Biochemist: The target is a DUF4878 domain-containing protein from Flavobacterium: MKKNYILILVFFILTLNSCSNSPQIKAESAVKDYLQENLNNPDSYCPISFSKVKTFSSGTNTSYSITHVYSLLNSDKDRVKMTVSFLLNTDFTLQEVELITINGDYGLM

The starting antibody Fv, numbered sequentially along its heavy (HC) and light (LC) chains, is: VH: QVQLQESGPGLVEPSGTLSLTCAVSGGSTSSDVWFTWVRQTPGTGLEWIGEINFDGRTYYNPSLKSRVTISVDKSKNQFSLKLSSVIAADTAAYYCARDKDDTGAVVYWGQGTLVTVSS VL: DIQMTQSPSSLSASVGDRVSITCRASQNIIFFLNWYQQKPGKAPKLLINAASNLQSGVPSRVSGSGSGTDFTLTISSLQSEDFATYYCQQDIVPPYTFGQGTKVEIK

Predicted structure:
Amino acid sequence: MKKNYILILVFFILTLNSCSNSPQIKAESAVKDYLQENLNNPDSYCPISFSKVKTFSSGTNTSYSITHVYSLLNSDKDRVKMTVSFLLNTDFTLQEVELITINGDYGLM
Amino acid sequence: QVQLQESGPGLVEPSGTLSLTCAVSGGSTSSDVWFTWVRQTPGTGLEWIGEINFDGRTYYNPSLKSRVTISVDKSKNQFSLKLSSVIAADTAAYYCARDKDDTGAVVYWGQGTLVTVSS
Amino acid sequence: DIQMTQSPSSLSASVGDRVSITCRASQNIIFFLNWYQQKPGKAPKLLINAASNLQSGVPSRVSGSGSGTDFTLTISSLQSEDFATYYCQQDIVPPYTFGQGTKVEIK
């Protein structure tokens, strides 16, 4: 019983990946994966929106930038909205993370 | 060479629908190309309306979100703007634009078209 | 929304002058700041993206600097074709807001 569910999930994930090759989709997936792996409470994570991905070149290096708006529960169990900018390498590994705002009030809350 | 041309009625009655089309010629058809609508008035300056990619993913200015629809027609290489329930403040020059494939910066602009909302 | 404030709103200058235009964001935008030039009856033209990245075909007398909240566009030796209105724009988070513009006029 459990083996069949695991095989179905793996097959579903594999088919989704083969259909989603754009830099936008790859950047969004990389950010979501990073947050699932690095948040203290990943089960509370709710994605809200993404910016379009931007490409930057510095000499021979190319980077992707994407801003993500999401919510999560803080340590007081209040739901907060985060706006965070992510800088990715050309292989979509994380290079840098910068917090922009919390609760939409420009990091003052 | 990428070229963009706005078209549509230059005069719209109050409470009606502003409807514009942007015809795109030249350039590559990357799946990550984004198309943008921007408007301009002497009083409010430049205002970003929203953007769409070839897959139809859209982002809208929250100030207009309830009234705005941006769509793409891949077969005609066109994208469009509809703004419903127009008021005098929607009188502006409307520009369609496209980003450069690999920078995300908005580089290619149409000539702009004036739309007047008058009774 | 992120507010973008330019200074000055207008300036008068002569050919050969060095001019600087500032742009302040209401919050940190890192380096996600674009500069546009617009002449009457024309669409805006992108000069600089990412605060300092000069677009192809833009003369080297034009430069951009800054990060965080404070940004500057500089024209080191003003030419006749530089008389225009200049706009900054942030593109870190939608809506991608513009500054109110700076008109550069001939003295």

Structural biologist: The structures and outcomes here are all computed predictions, not measurements, and real binding may differ.

Biochemist: The first mutant is LC Phe32Tyr/Pro94Gly. LC Phe32 rests against target Lys54, Phe56 and Ser65, and LC Pro94 against target Ser51. True or false: these swaps change binding very little.

Structural biologist: True, as predicted, so the starting design remains the baseline. The tyrosine keeps the ring's contacts and adds a hydrogen bond to target Ser65, while the glycine has no lasting contact. The effects could both be small, or they could cancel.

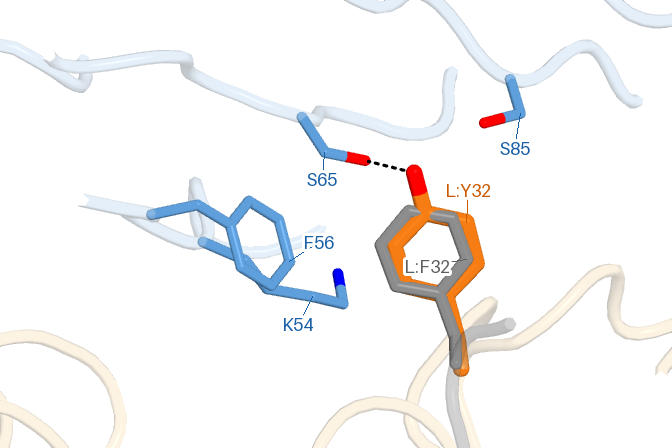
LC Phe32Tyr is shown with the old side chain gray, the new one orange, and target Lys54, Phe56, Ser65 and Ser85 blue. Here and below, any dashes link polar atoms that lie close in one sampled model; only those that persist from model to model count as bonds in the text.

Biochemist: HC Trp34, in CDR-H1, lies against target Lys52. Is HC Trp34Asp beneficial, detrimental or neutral?

Structural biologist: Strongly detrimental in the prediction, with no reliable placement of the antibody. Aspartate could attract a lysine, but it probably cannot replace the broad ring supporting that lysine's hydrocarbon stem.

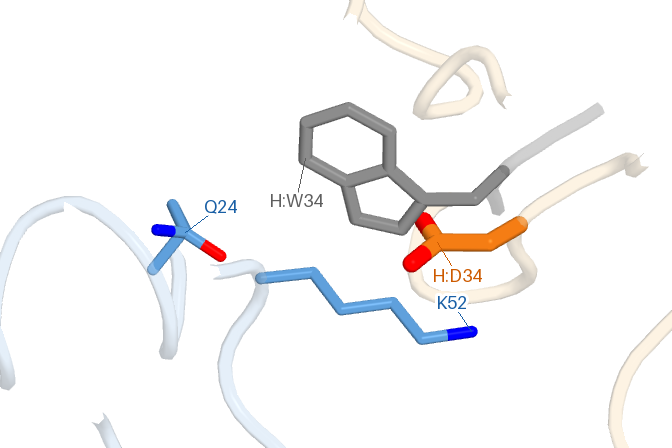
HC Trp34Asp is shown with target Gln24 and Lys52.

Biochemist: HC Asp99, in CDR-H3, forms a salt bridge with target Lys52. Predict the consequence of HC Asp99Tyr for engagement.

Structural biologist: Weaker engagement is expected. The complex is too uncertain to read new contacts from, but removing a negative charge beside the lysine is a plausible cause.

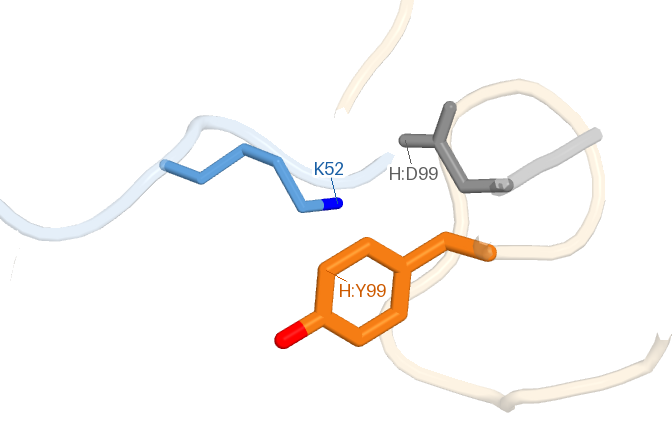
HC Asp99Tyr appears beside target Lys52.

Biochemist: LC Asp91, in CDR-L3, touches target Lys54 and hydrogen-bonds to it through its own backbone. Is LC Asp91Asn a weaker or stronger partner?

Structural biologist: Weaker, the prediction suggests, and no dependable arrangement emerges. Asparagine offers the same backbone and a similar size, so the lost charge near the lysine may be what matters.

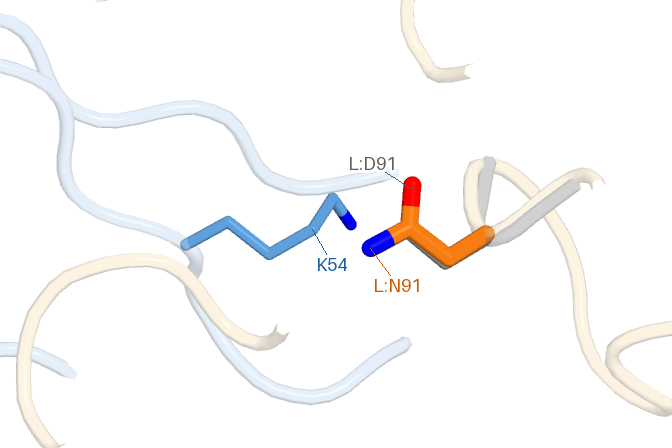
LC Asp91Asn is drawn with target Lys54.

Biochemist: LC Gln27, in CDR-L1, sits against target Tyr106. How's binding affected by LC Gln27Trp?

Structural biologist: Negatively, by prediction, so we still have the starting baseline. The antibody's position is uncertain. Tryptophan may be too bulky here, but I have no trustworthy contacts to confirm that.

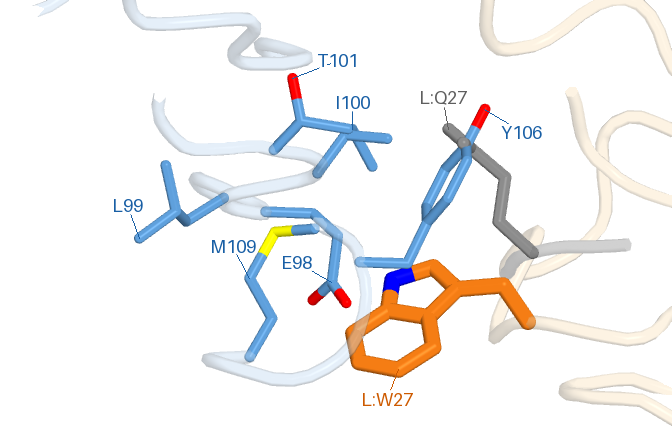
LC Gln27Trp is shown among target residues including Glu98, Ile100 and Tyr106.

Biochemist: Neither HC Ala105, in CDR-H3, nor LC Asn53, in CDR-L2, touches the target consistently. True or false: HC Ala105Ile/LC Asn53Arg changes binding very little.

Structural biologist: False; predicted binding improves greatly, and this mutant becomes the baseline. The isoleucine only grazes target Thr55, while the arginine lies against target Phe56 and hydrogen-bonds to the backbone of target Ser57. Elsewhere, HC Asp102 loses its backbone bond to target Thr55. The longer side chains may cover this strand better, but this mutant alone cannot divide the credit.

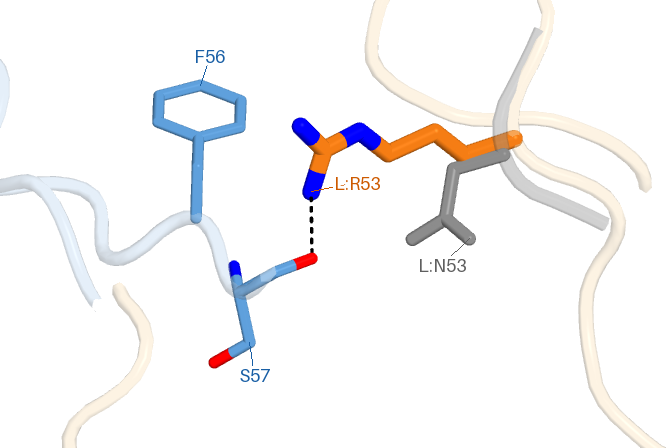
LC Asn53Arg appears with target Phe56 and Ser57.

Biochemist: On this baseline, HC Asp99 still pairs with target Lys52. Choose a label for HC Asp99Tyr here: beneficial, detrimental or neutral.

Structural biologist: Detrimental, by a large predicted margin. The tyrosine touches the lysine but cannot form a salt bridge. HC Glu51 also loses its bridge to that lysine, and HC Thr103 and HC Gly104 lose backbone hydrogen bonds to the target. Despite gains elsewhere, the swap seems to unravel a whole polar network.

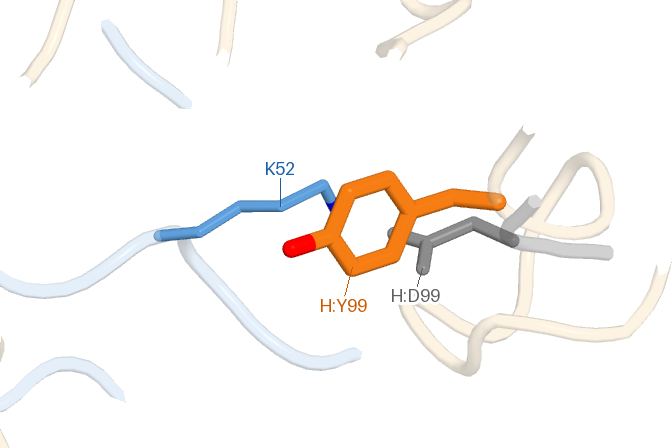
HC Asp99Tyr is drawn next to target Lys52.

Biochemist: LC Phe32, in CDR-L1, contacts target Lys54, Phe56 and Ser65. What do you predict for engagement with LC Phe32Leu?

Structural biologist: Probably stronger engagement, and on that prediction the swap joins the baseline. Leucine keeps target Phe56 and Ser65 but leaves Lys54, which HC Ile105 now touches. LC Gln27 gains a hydrogen bond to the backbone of target Ile100, and LC Asn28 settles against target Glu98. A smaller hydrophobic side chain may let the surrounding loops seat better.

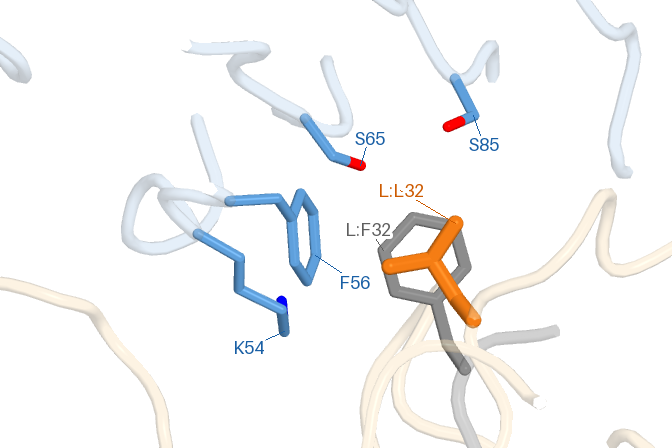
LC Phe32Leu is shown with target Lys54, Phe56, Ser65 and Ser85.

Biochemist: LC Val93, in CDR-L3, now meets target Thr67 and Tyr106. Does LC Val93Ile make a weaker or stronger partner?

Structural biologist: Weaker, it appears from the prediction. Isoleucine retains both contacts and also reaches target Thr83 and Leu108, so the contacts don't explain the decline.

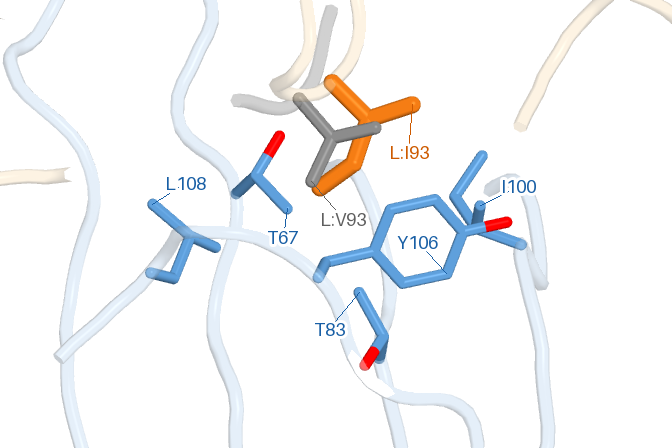
LC Val93Ile appears with target Thr67, Thr83, Ile100, Tyr106 and Leu108.

Biochemist: LC Arg53 leans on target Phe56 and bonds to the backbone of target Ser57. How's binding affected by the reversion LC Arg53Asn?

Structural biologist: It isn't, really, as modelled, and the baseline keeps arginine. Asparagine gives up those contacts, while LC Gln27 gains a hydrogen bond to the backbone of target Gly107. HC Ile105 may therefore account for more of the earlier joint gain, although the background has changed since then.

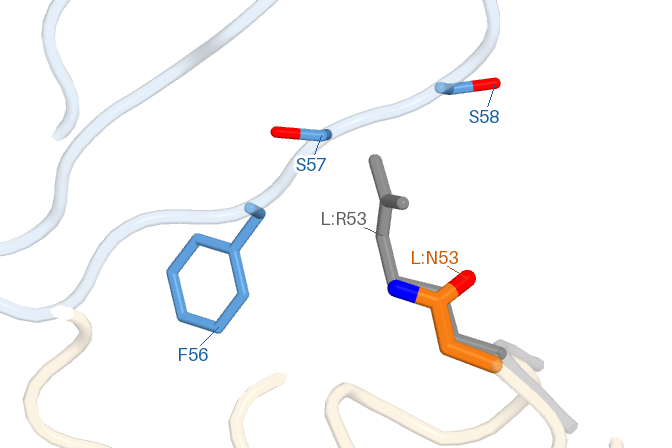
LC Arg53Asn is drawn with target Phe56, Ser57 and Ser58.

Biochemist: HC Tyr59, in CDR-H2, hydrogen-bonds to the backbone of target Phe50 and touches target Gly107 and Leu108. True or false: HC Tyr59Asp makes little difference to binding.

Structural biologist: False; computed binding improves, and the swap enters the baseline. The aspartate itself has no persistent contact. However, LC Gln27 bonds to the backbone of target Gly107, and LC Ile92 gains a backbone hydrogen bond to target Ser85 and contact with target Glu98. The benefit may be indirect, with removal of the ring letting the light chain fit more closely.

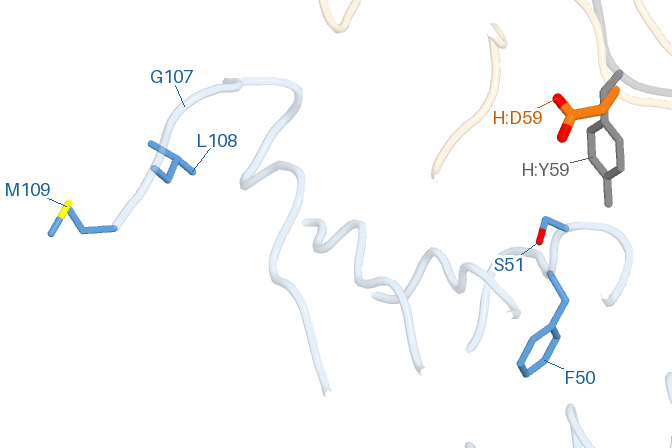
HC Tyr59Asp is shown with target Phe50, Ser51, Gly107, Leu108 and Met109.

Biochemist: The backbone of HC Gly104 bonds to target Lys52, and LC Phe31 rests on target Phe56 and Leu87. Would you label HC Gly104Asn/LC Phe31Ile beneficial, detrimental or neutral?

Structural biologist: Detrimental, with a large predicted loss. The asparagine instead touches target Val53 and bonds to its backbone, while the isoleucine finds no stable partner. LC Asp91 trades its backbone bond to target Lys54 for a salt bridge. Losing glycine's compactness, the aromatic packing, or both could be responsible.

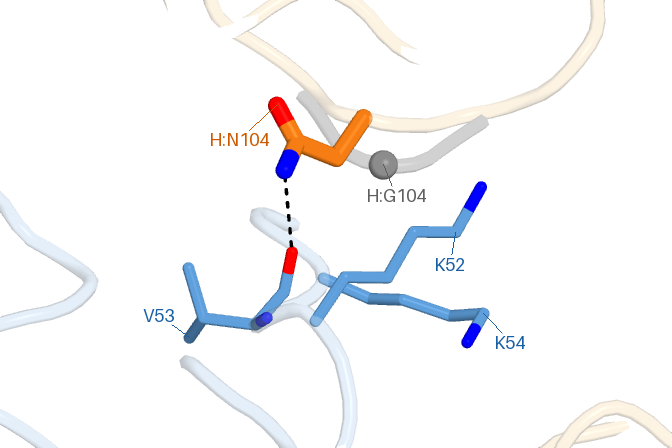
HC Gly104Asn appears alongside target Lys52, Val53 and Lys54.

Biochemist: In the current baseline, LC Val93 touches target Thr67 and Ile100. Predict what LC Val93Ile does to engagement now.

Structural biologist: Essentially no change is expected, so valine stays. Isoleucine keeps only target Thr67, and gains elsewhere, such as LC Ile30 reaching target Ile100, come with losses, such as HC Ile105 leaving target Phe56. The extra bulk helps in neither background.

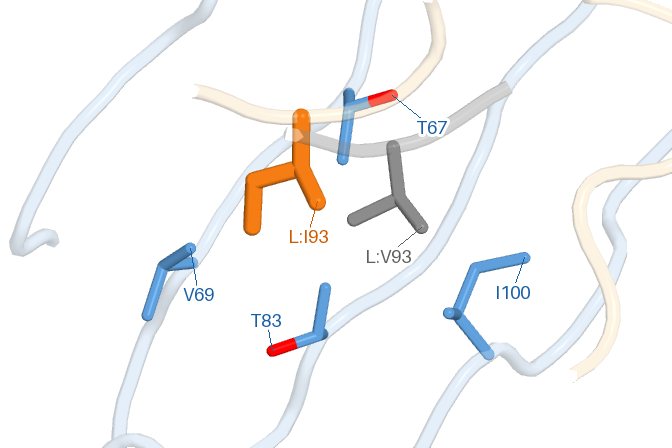
LC Val93Ile is drawn with target Thr67, Val69, Thr83 and Ile100.

Biochemist: LC Leu32 sits against target Phe56 and Ser65. Is the LC Leu32Tyr mutant a weaker or stronger partner?

Structural biologist: Weaker, according to the prediction. Tyrosine adds contact with target Lys54 and a hydrogen bond to target Ser65, but HC Ile105 leaves target Phe56 and LC Gln27 loses its bonds to the target backbone. As with phenylalanine, a ring here may hinder the fit of other residues.

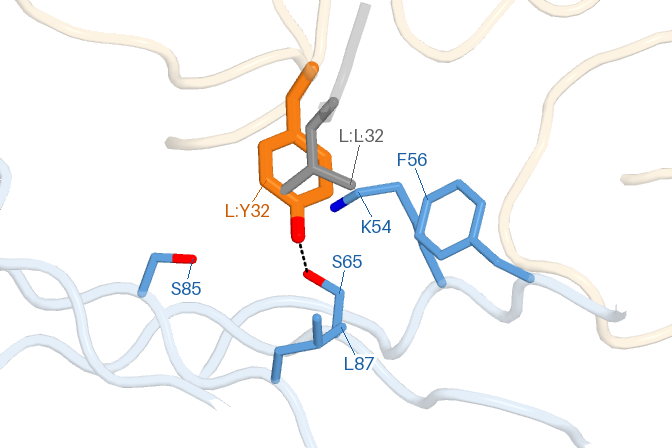
LC Leu32Tyr is shown with target Lys54, Phe56, Ser65, Ser85 and Leu87.

Biochemist: LC Ile92 contacts target Ser85, Glu98 and Ile100, and its backbone bonds to target Thr67 and Ser85. LC Tyr96 touches and hydrogen-bonds to target Lys54. How's binding affected by LC Ile92Ala/Tyr96Asp?

Structural biologist: Negatively, as computed. Alanine retains only the backbone bond to target Thr67, and aspartate makes no regular contact despite being opposite in charge to the lysine. Both side chains may be too short, though I cannot separate their effects.

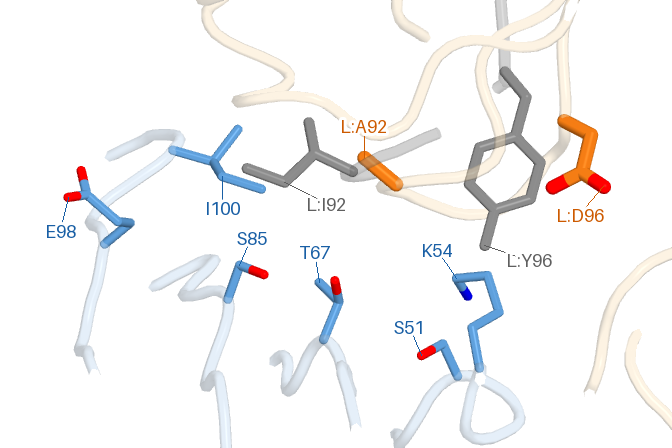
LC Ile92Ala/Tyr96Asp appears with target Ser51, Lys54, Thr67, Ser85, Glu98 and Ile100.

Biochemist: HC Arg57 forms a salt bridge with target Glu28 and bonds to the backbone of target Phe50, while HC Asp99 pairs with target Lys52. True or false: HC Arg57Leu/Asp99Glu leaves binding much the same.

Structural biologist: False; predicted binding deteriorates sharply, and the antibody shifts on the target. Leucine meets target Gln24, and glutamate holds no contact despite preserving the charge. Losing both salt bridges is a likely cause, but neither swap can be blamed alone.

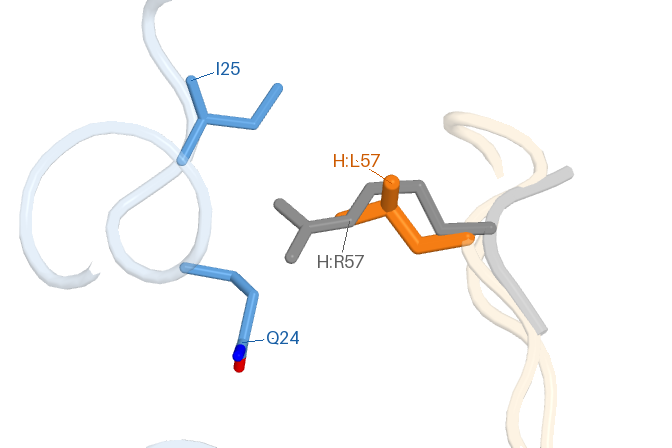
HC Arg57Leu is shown with target Gln24 and Ile25, with the old binder superimposed on the new pose.

Biochemist: LC Asn28, in CDR-L1, touches and hydrogen-bonds to target Glu98. Pick a label for LC Asn28His: beneficial, detrimental or neutral.

Structural biologist: Neutral in the prediction, so asparagine stays. Histidine makes the same contacts, presumably because it too can donate a hydrogen bond to the carboxylate.

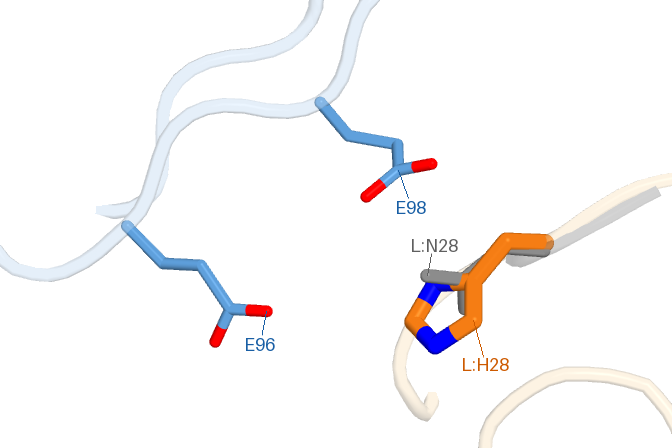
LC Asn28His is drawn beside target Glu96 and Glu98.

Biochemist: LC Arg53 still contacts target Phe56 and the backbone of target Ser57. Predict the consequence of LC Arg53Asn on this baseline.

Structural biologist: Again, little change in engagement is expected, and arginine stays. Asparagine just brushes target Ser57, while LC Phe31 gains target Thr62 and HC Ile105 loses target Phe56. The arginine's contacts seem dispensable in both backgrounds.

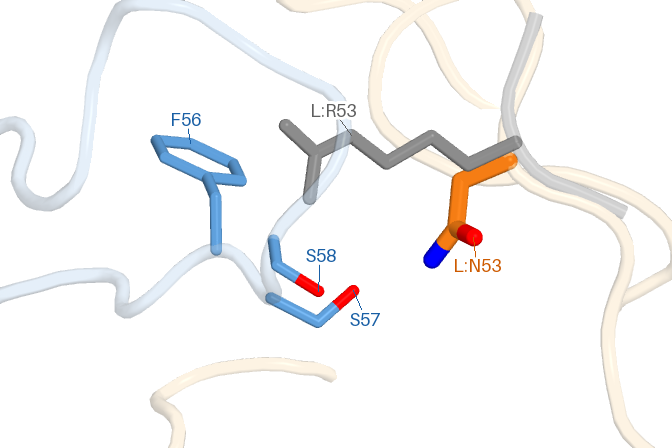
LC Arg53Asn appears with target Phe56, Ser57 and Ser58.

Biochemist: Which design comes out best overall?

Structural biologist: The one carrying HC Tyr59Asp/Ala105Ile and LC Phe32Leu/Asn53Arg, which is predicted to bind far better than the start and has a confidently modelled interface. Its sequence is: VH: QVQLQESGPGLVEPSGTLSLTCAVSGGSTSSDVWFTWVRQTPGTGLEWIGEINFDGRTDYNPSLKSRVTISVDKSKNQFSLKLSSVIAADTAAYYCARDKDDTGIVVYWGQGTLVTVSS VL: DIQMTQSPSSLSASVGDRVSITCRASQNIIFLLNWYQQKPGKAPKLLINAASRLQSGVPSRVSGSGSGTDFTLTISSLQSEDFATYYCQQDIVPPYTFGQGTKVEIK

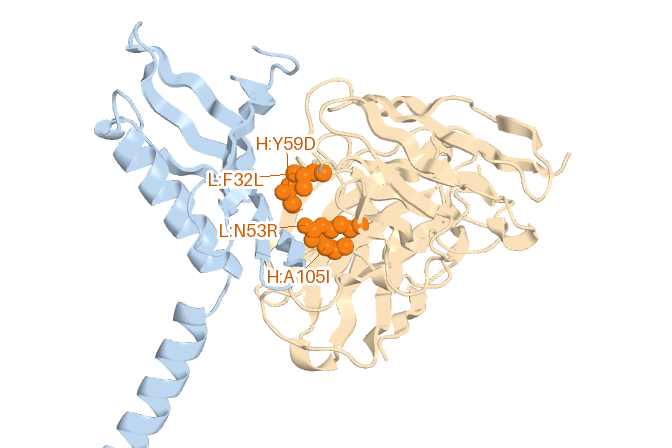
The whole final complex is shown with the target pale blue, the binder pale orange, and side chains that differ from the start as orange spheres.

Biochemist: So what does this target want from a binder?

Structural biologist: The predictions favor a close fit along the strand bearing target Lys54 and Phe56, and around the nearby Lys52. For target Lys52, that means the acidic HC Glu51 and HC Asp99, the aromatic HC Trp34, and the backbone of HC Gly104. Target Lys54 is met by LC Asp91, whose charge seems to matter, and LC Tyr96. Around target Phe56, they favor hydrophobic cover from LC Phe31, HC Ile105 and LC Leu32, with leucine preferred there over a ring.

Further out, the favored design pairs HC Arg57 with target Glu28, offers hydrogen-bonding side chains at LC 27 and LC 28, and places LC Ile92 against target Ile100. It does better with aspartate than tyrosine at HC 59, despite giving up direct contacts. LC 28 accepts asparagine or histidine, and LC 53 arginine or asparagine.

The predictions argue against removing the charge of HC Asp99 or LC Asp91, stripping the ring from HC Trp34, or putting tryptophan at LC 27, and isoleucine at LC 93 offers nothing. The cautions about changing HC Arg57, HC Gly104, LC Phe31, LC Ile92 and LC Tyr96 are less certain, since each rests on a paired swap. Throughout, they favor side chains that let the whole interface settle over ones that merely add contacts of their own.